Mutating a minibinder against a YdhG-like domain-containing protein

The target was a YdhG-like domain-containing protein from Bacillota.

Target sequence: MAKFAPTGQSVEELISSLKTNRQQDEARQLLGLYQKVSQEEAVVWYPGIIGFGNYHYRYETGHEGDSPQLSFAPRQAKITLYIDQDLPNRASRLENLGKYKTAVGCVYVNKLADIHLDVLEDILTLSLEHLNKKIETEKE

Starting minibinder sequence: QTREERIKELAKEFNELTGPFGYMMMDEKQIEEFFKMALEKSKDFTKENVFELLVEFLVKHSDLDEKELREELKEDVYFVEVAKEILKELQ

The predicted pose of the binder on its target:
Amino acid sequence: MAKFAPTGQSVEELISSLKTNRQQDEARQLLGLYQKVSQEEAVVWYPGIIGFGNYHYRYETGHEGDSPQLSFAPRQAKITLYIDQDLPNRASRLENLGKYKTAVGCVYVNKLADIHLDVLEDILTLSLEHLNKKIETEKE
Amino acid sequence: QTREERIKELAKEFNELTGPFGYMMMDEKQIEEFFKMALEKSKDFTKENVFELLVEFLVKHSDLDEKELREELKEDVYFVEVAKEILKELQ
Repeated sequence: MAKFAPTGQSVEELISSLKTNRQQDEARQLLGLYQKVSQEEAVVWYPGIIGFGNYHYRYETGHEGDSPQLSFAPRQAKITLYIDQDLPNRASRLENLGKYKTAVGCVYVNKLADIHLDVLEDILTLSLEHLNKKIETEKE
Repeated sequence: QTREERIKELAKEFNELTGPFGYMMMDEKQIEEFFKMALEKSKDFTKENVFELLVEFLVKHSDLDEKELREELKEDVYFVEVAKEILKELQ
């Protein structure tokens, strides 16, 4: 059974599997934005998530693993943006993002034209800052 | 250990197994509520009926409609499998 981890699939293979040129173009726009903010190369993670960066997490129960620092998933129906539930001022920042749907930490966007990419860029920048603070606090 | 205590313990485990922060369709409290609902509704857990139980629960706890939720859950086979394994353990 595949688990949340790098798959070895190429990013190009994943993007090329999208049905329409619009979907492929949107995924490439997000690639550029996420690479700009993270300064990391894209890696494909199960299940079909494009991730940037890497950090190791360890729960007190002994469960551990790796996670990208920022990520999104270009799906056939929607684009999933993964935005930490505990991001400071998350609700108000998402309110400025545009048109989306949510389930917990998942933010679902039908198309990039429905959102403001400059707002997303700010959210991603703050997400990295927030993650780095959490990592420092966990080391203490 | 009471059933309530086991549900809390295994909800935390589910949360940790299904991915790091930000990849969850349910928070830990919702996972507890889901396990309670599932145990009340069924005594036998297959991949198929756990999938349906997840759809029933999530439609009440997300902005997605049932059709959209089914599409999302099909992408995350691991999420459904871990839920099934934990529900079997809770029986």

Every structure and effect described here was computed by a predictive model rather than measured.

Trial 1. Glu81Lys reversed a charge in helix 5 of the binder, where the glutamate lay against the target's Met1. Predicted affinity was essentially unchanged, and the starting sequence remained the working design. The lysine only grazed Met1, which suggested that neither this contact nor the negative charge contributed much.

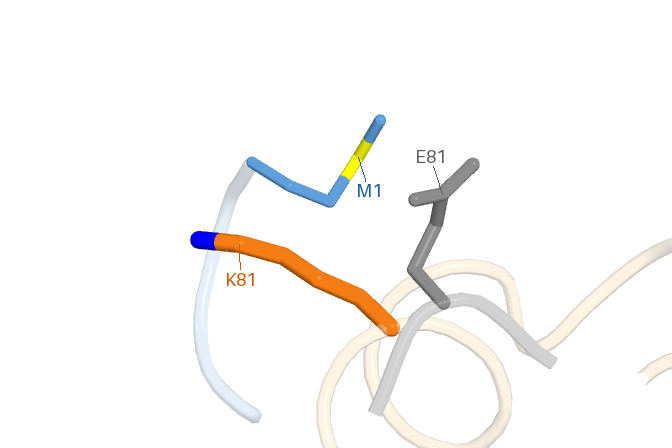
Glu81Lys beside target Met1, with the old side chain in gray, the new one in orange and the target in blue. Here and below, any dashes link polar atoms that lie close in one sampled model; the description keeps to bonds found in a majority of the models.

Trial 2. Asp63Pro + Leu64Phe altered a binder loop. Asp63 had touched target Lys101 and hydrogen-bonded to Thr102, including backbone to backbone, while Leu64 sat among target Lys78, Lys101 and Tyr108. Predicted binding was weaker, and the pair was dropped. Pro63 kept the Lys101 contact but lost the bonds to Thr102, and Phe64 lost Lys101. Proline restricts the backbone and lacks an amide hydrogen, so it may have spoiled pairing with the target strand, though either mutation could have been responsible.

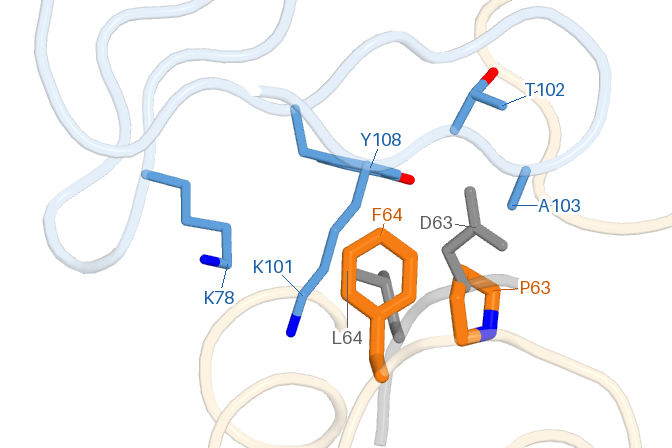
Asp63Pro + Leu64Phe with target Lys78, Lys101, Thr102 and Tyr108.

Trial 3. Asn15Arg + Leu64Asp changed a helix 1 residue with no lasting target contact, along with the leucine beside target Lys78, Lys101 and Tyr108. The variant was predicted to bind worse and was set aside. Arg15 found no steady partner, Asp64 merely brushed Lys101, and binder Asp63 lost its backbone pairing with target Thr102. A short, charged side chain was probably a poor match for an aromatic ring and the hydrocarbon stems of lysines, although its effect was not isolated.

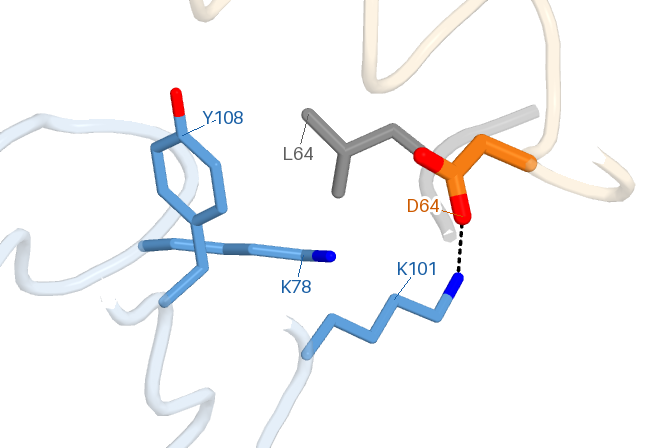
Leu64Asp with target Lys78, Lys101 and Tyr108.

Trial 4. Gly22Glu added a side chain to the binder loop after helix 1, where glycine had skimmed target Tyr82, Asp84, Gly105 and Cys106. Predicted binding stayed about level, so the working design kept glycine. The glutamate made only glancing contacts with target Tyr59, Gln85 and Val104, apparently gaining nothing substantial.

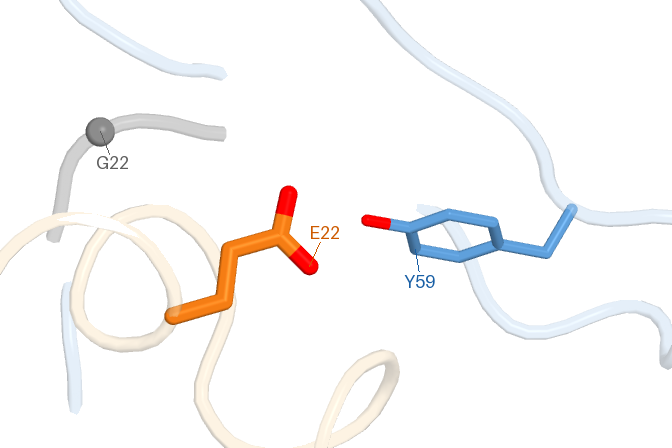
Gly22Glu near target Tyr59, with the old binder superimposed on the new pose.

Trial 5. Pro20Arg + Tyr78Asp replaced a loop proline that rested on target Phe4, Tyr57 and Ser67, and a helix 5 tyrosine that met target Met1, Lys3 and Tyr46. Predicted affinity was lower, and neither was kept. Arg20 formed a salt bridge with target Asp84, but Asp78 lay against only target Met1 and Ala2, without the former backbone hydrogen bond to Tyr46. Binder Tyr23 also came away from target Ile49 and Tyr82. The new charge pair seemingly could not repay the lost ring packing.

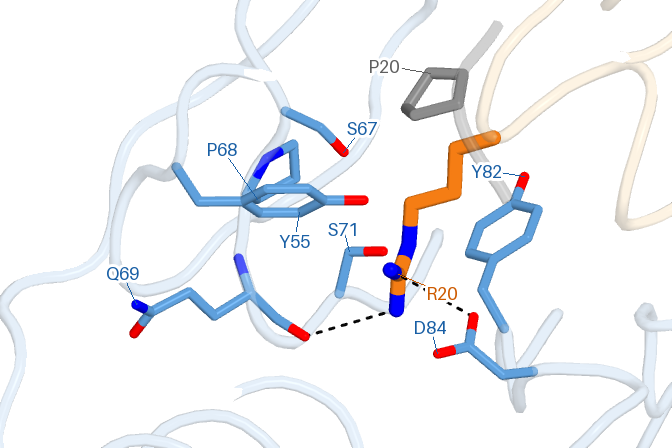
Pro20Arg with target Ser67, Ser71, Tyr82 and Asp84.

Trial 6. Asp63Glu + Leu64Tyr enlarged the binder residues that had bonded to target Thr102 and nestled against Lys78, Lys101 and Tyr108. The pair was predicted to weaken binding and was discarded. Tyr64 touched target Ala103 and hydrogen-bonded to Tyr108, but Glu63 lost the bonds to Thr102. Since the charge was preserved, the loop's fit probably depended on side-chain size and shape.

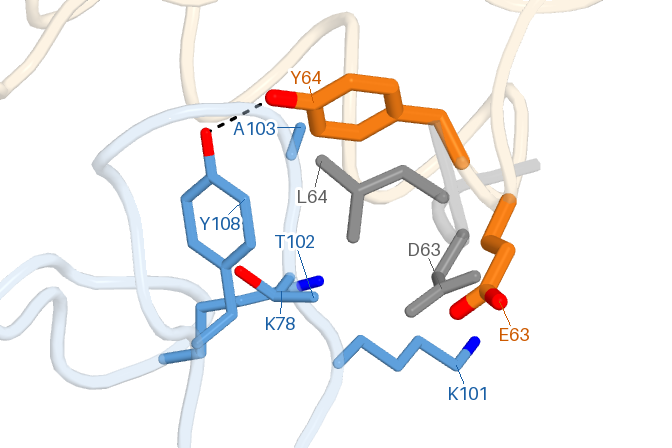
Asp63Glu + Leu64Tyr with target Lys101, Thr102, Ala103 and Tyr108.

Trial 7. Glu68Phe removed a helix 4 glutamate that formed salt bridges with target Lys78 and Lys101. There was little change in predicted affinity, and the glutamate stayed. The phenylalanine lay against target Ala77, Lys78 and Tyr108, while binder Asp63 traded its bonds to target Thr102 for a backbone hydrogen bond to Lys101. New contacts may have roughly balanced the lost polar ones.

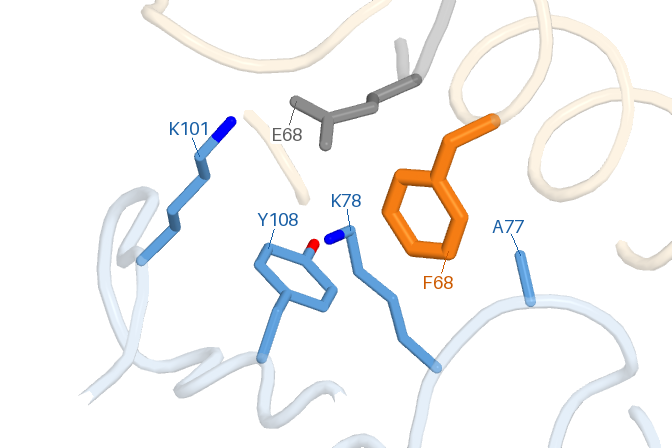
Glu68Phe with target Ala77, Lys78, Lys101 and Tyr108.

Trial 8. Phe21Ala + Met24Gly trimmed the loop around binder Tyr23. Phe21 had lightly touched target Tyr55, Tyr59, Asp84 and Lys134, and Met24 had skimmed target Gln85 and Ala103 through Cys106. Predicted binding was stronger, and this became the working design. The small residues made little contact themselves, but binder Met25 now met target Ala103, binder Val77 met target Tyr46, and binder Glu75 exchanged its salt bridge with target Arg75 for a hydrogen bond to the Gln76 backbone. Shedding loosely engaged bulk may have let the binder settle, though the credit belonged to the pair.

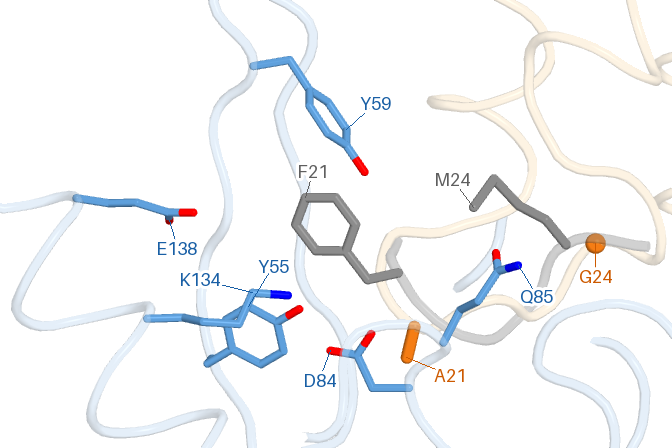
Phe21Ala + Met24Gly with target Tyr55, Tyr59, Asp84, Gln85 and Lys134.

Trial 9. Leu64Phe, now alone, replaced the leucine lying among target Lys78, Lys101 and Tyr108. By the model, this variant was less likely to bind, so leucine was retained. The ring reached the same neighbors, yet binder Ser62 lost target Ala103, and binder Asp63 lost its bonds to the target's Thr102 backbone. The larger, stiffer side chain probably nudged the loop off the strand, implying that hydrophobicity alone was not enough here.

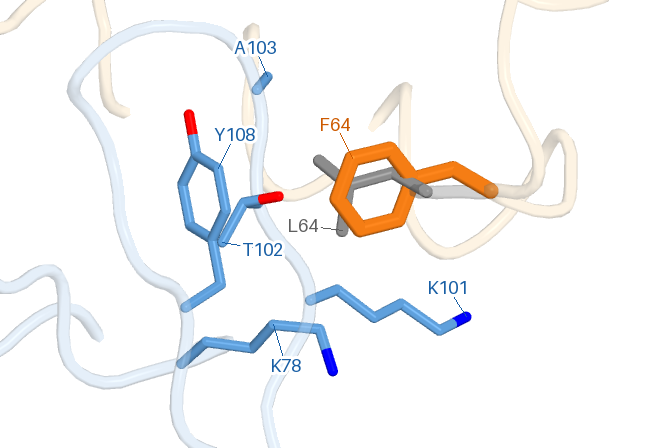
Leu64Phe with target Lys78, Lys101, Thr102, Ala103 and Tyr108.

Trial 10. Glu71Lys + Glu85Arg reversed charges in helices 4 and 5, at residues touching target Ala77 and Met1, respectively. Predicted affinity came out lower, and both glutamates stayed. Lys71 still met Ala77, whereas Arg85 scarcely reached Met1. These small contact changes explained little. Added positive charge may have been unfavorable near target Lys3, Arg75 and Lys78.

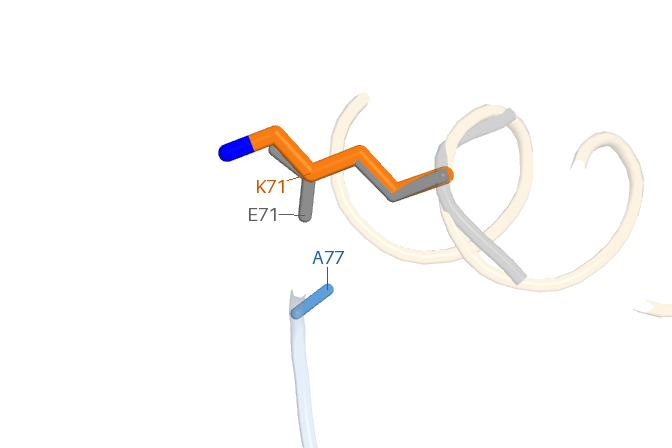
Glu71Lys beside target Ala77.

Trial 11. Glu85Asp shortened the helix 5 side chain resting on target Met1. The variant was predicted to bind about as well and was not adopted. Aspartate preserved both the contact and the negative charge, so exact length seemed unimportant at this position.

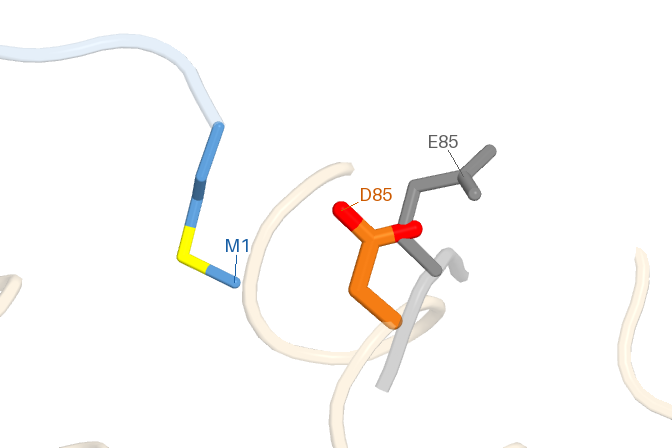
Glu85Asp beside target Met1.

Trial 12. Ala21Ile + Glu75Ser changed a loop alanine that grazed target Tyr82, and the helix 4 glutamate that touched target Arg75 and bonded to the Gln76 backbone. Together they were predicted to weaken binding, and both were dropped. Ile21 only brushed target Ser71 and Tyr82, Ser75 lost the Gln76 bond, and binder Tyr23 lost its hydrogen bond to Ser71. Renewed bulk in the loop, serine's short reach, or both could account for the result.

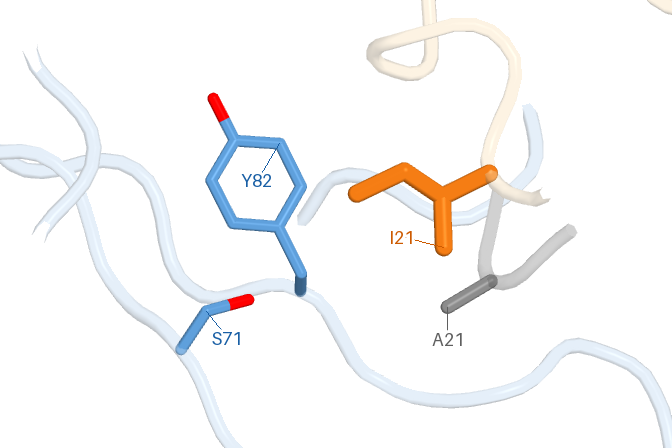
Ala21Ile with target Ser71 and Tyr82.

Trial 13. Gly22Lys placed a long, positive side chain where glycine had lightly touched target Tyr82, Gly105 and Cys106. Predicted binding was weaker, and glycine stayed. The lysine nevertheless lay against Tyr82, formed a salt bridge with target Asp84 and bonded to the backbone of target Gln69, while binder Glu16 lost its hydrogen bond to target His63. The contacts did not readily explain the outcome. Because glutamate had been tolerated here in the earlier loop, a strict need for glycine seemed unlikely.

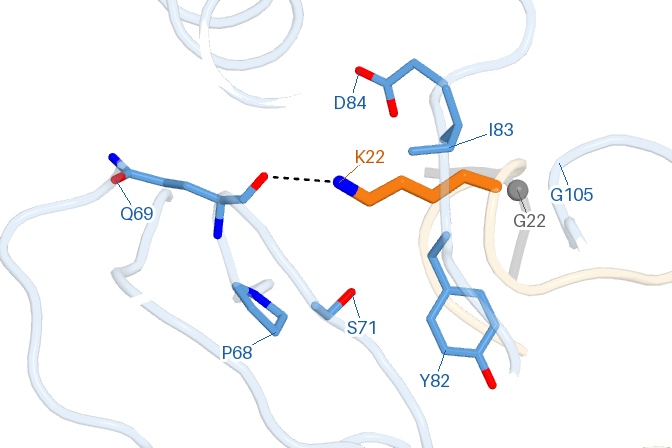
Gly22Lys with target Gln69, Tyr82, Asp84 and Gly105.

Trial 14. Leu69Ala + Val77Thr altered a helix 4 leucine with no persistent target contact and a helix 5 valine lying against target Tyr46. Predicted affinity was higher, and both entered the working design. Thr77 hydrogen-bonded to Tyr46, Ala69 remained out of contact, and binder Met25 loosened from target Ala103. Threonine offers a hydroxyl on a valine-like frame, which plausibly suited the tyrosine, but an indirect contribution from Ala69 could not be excluded.

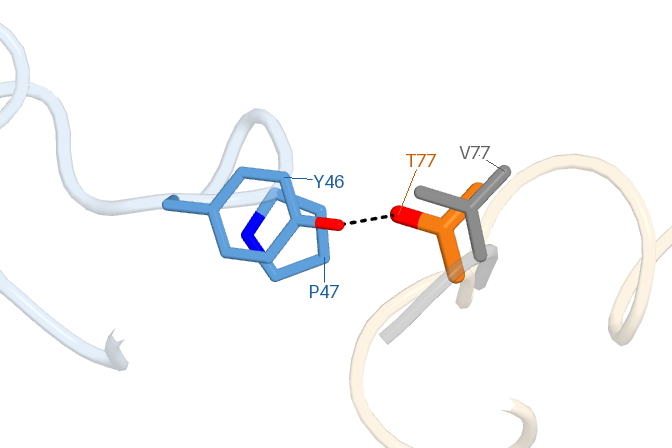
Val77Thr with target Tyr46 and Pro47.

Trial 15. Met25Leu exchanged a loop methionine that skimmed target Ala103, Val104, Cys106 and Tyr108. Predicted binding hardly moved, and methionine was retained. Leucine settled against Cys106, but this closer contact apparently offered no net advantage.

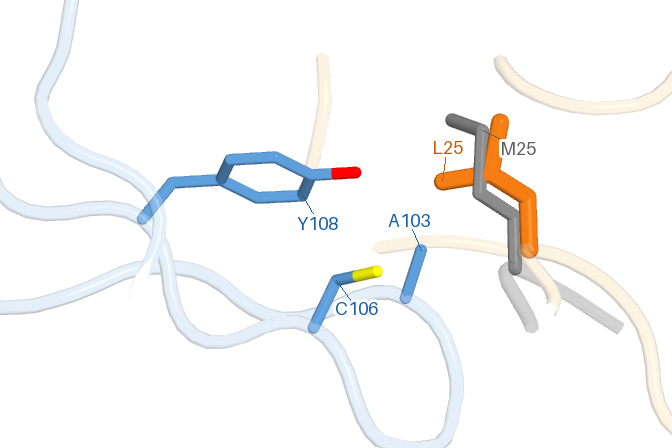
Met25Leu with target Ala103, Cys106 and Tyr108.

Trial 16. Met25Leu + Thr77Lys replaced the same lightly engaged methionine and the threonine bonded to target Tyr46. The combination was predicted to bind worse and was not kept. Leu25 again met target Cys106, while Lys77 lost the hydrogen bond and hardly reached Tyr46. As Met25Leu alone had been neutral, the lysine was the likely cause, perhaps being too long and highly polar for a site that accommodated valine and threonine.

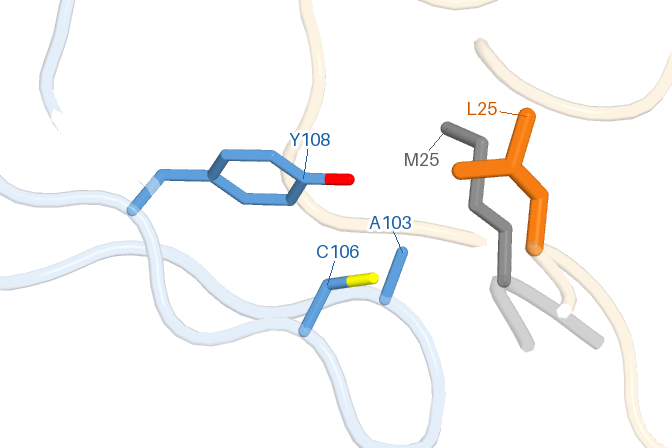
Met25Leu in the paired variant, with target Ala103, Cys106 and Tyr108.

Trial 17. Val59Ser put a small polar residue in helix 3, where valine had made no steady contact with the target. The mutation was predicted to strengthen binding and joined the working design. Serine had no steady target partner either, so the contacts did not explain the gain. One possibility was a subtle adjustment of the nearby binder loop carrying Asp63 and Leu64.

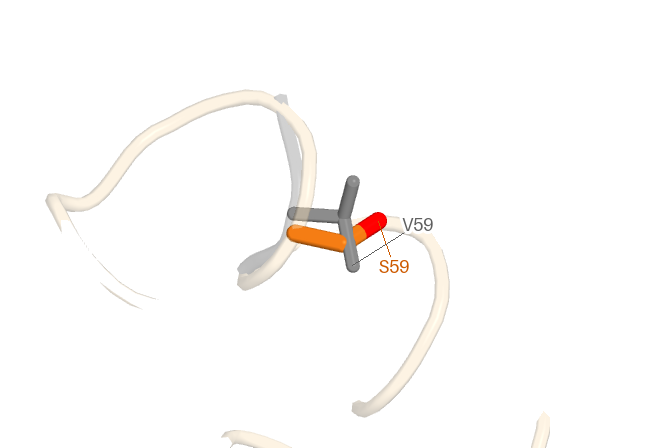
Val59Ser, with no target residue near enough to be drawn.

Trial 18. Glu16Val + Asp27Glu changed a helix 1 glutamate that lay against target Tyr59 and hydrogen-bonded to Thr61 and His63, and a loop aspartate touching target Val104. Predicted affinity was lower, leaving the working design unchanged. The binder shifted on the target: Val16 met target Tyr57, Tyr59 and Glu64, Glu27 made only faint contacts, and binder Tyr23 lost target Phe4 and Ile49. Valine's side chain cannot hydrogen-bond, so an anchor may have been released, although the mutations were not tested separately.

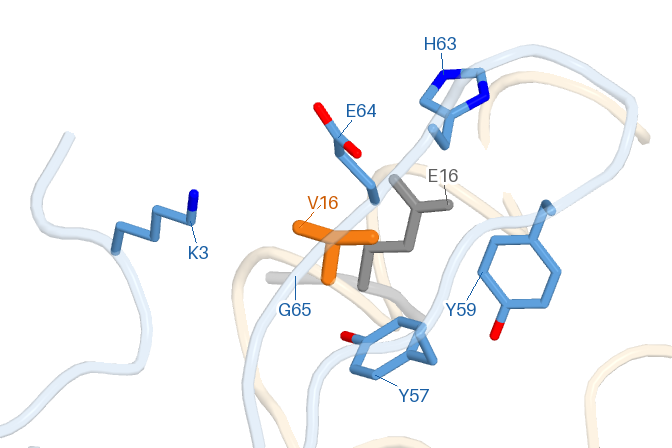
Glu16Val with target Tyr57, Tyr59, His63 and Glu64, with the old binder superimposed on the new pose.

The best design overall emerged from trial 17 and carried Phe21Ala + Met24Gly + Val59Ser + Leu69Ala + Val77Thr. It was predicted to bind far better than the starting design, and its interface was modelled with confidence.

Final sequence: QTREERIKELAKEFNELTGPAGYGMMDEKQIEEFFKMALEKSKDFTKENVFELLVEFLSKHSDLDEKEAREELKEDTYFVEVAKEILKELQ

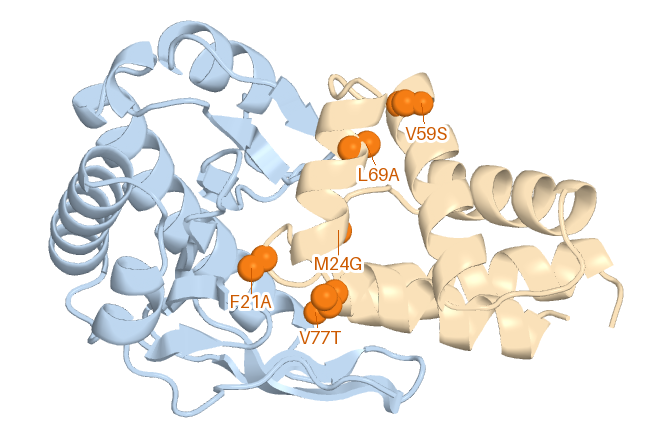
The final complex, with the target in pale blue, the binder in pale orange and the side chains that differ from the start as orange spheres.

Taken together, the predictions favored a binder that preserved several separate contact patches. Binder Glu16 supplied hydrogen bonds to target Thr61 and His63, and binder Pro20 laid its ring against target Tyr57. Binder Tyr23, never itself mutated, combined aromatic packing against target Phe4, Ile49, Pro68 and Tyr82 with a hydrogen bond to Ser71. At the target's Lys101, Thr102 and Tyr108, the preferred partners were a short aspartate at binder position 63 and a medium-sized aliphatic leucine at 64. Acidic residues on helix 4 suited the basic surface around target Arg75 and Lys78, although binder position 68 also accepted phenylalanine. Around target Tyr46, the favored design offered a compact hydroxyl-bearing residue at binder position 77 and an aromatic ring at 78.

The predictions also favored small residues at binder positions 21, 24, 59 and 69, of which only Ser59 was tested alone. They argued against phenylalanine at 64 and lysine at 22 or 77 and, less certainly because the mutations came in pairs, against other replacements at 63 and 64, positive charge at 71 and 85, and the loss of Glu16, Pro20, Glu75 or Tyr78. Both variants that gained a salt bridge to target Asp84 were predicted to bind worse, so an attractive new contact was no guarantee of a better overall fit.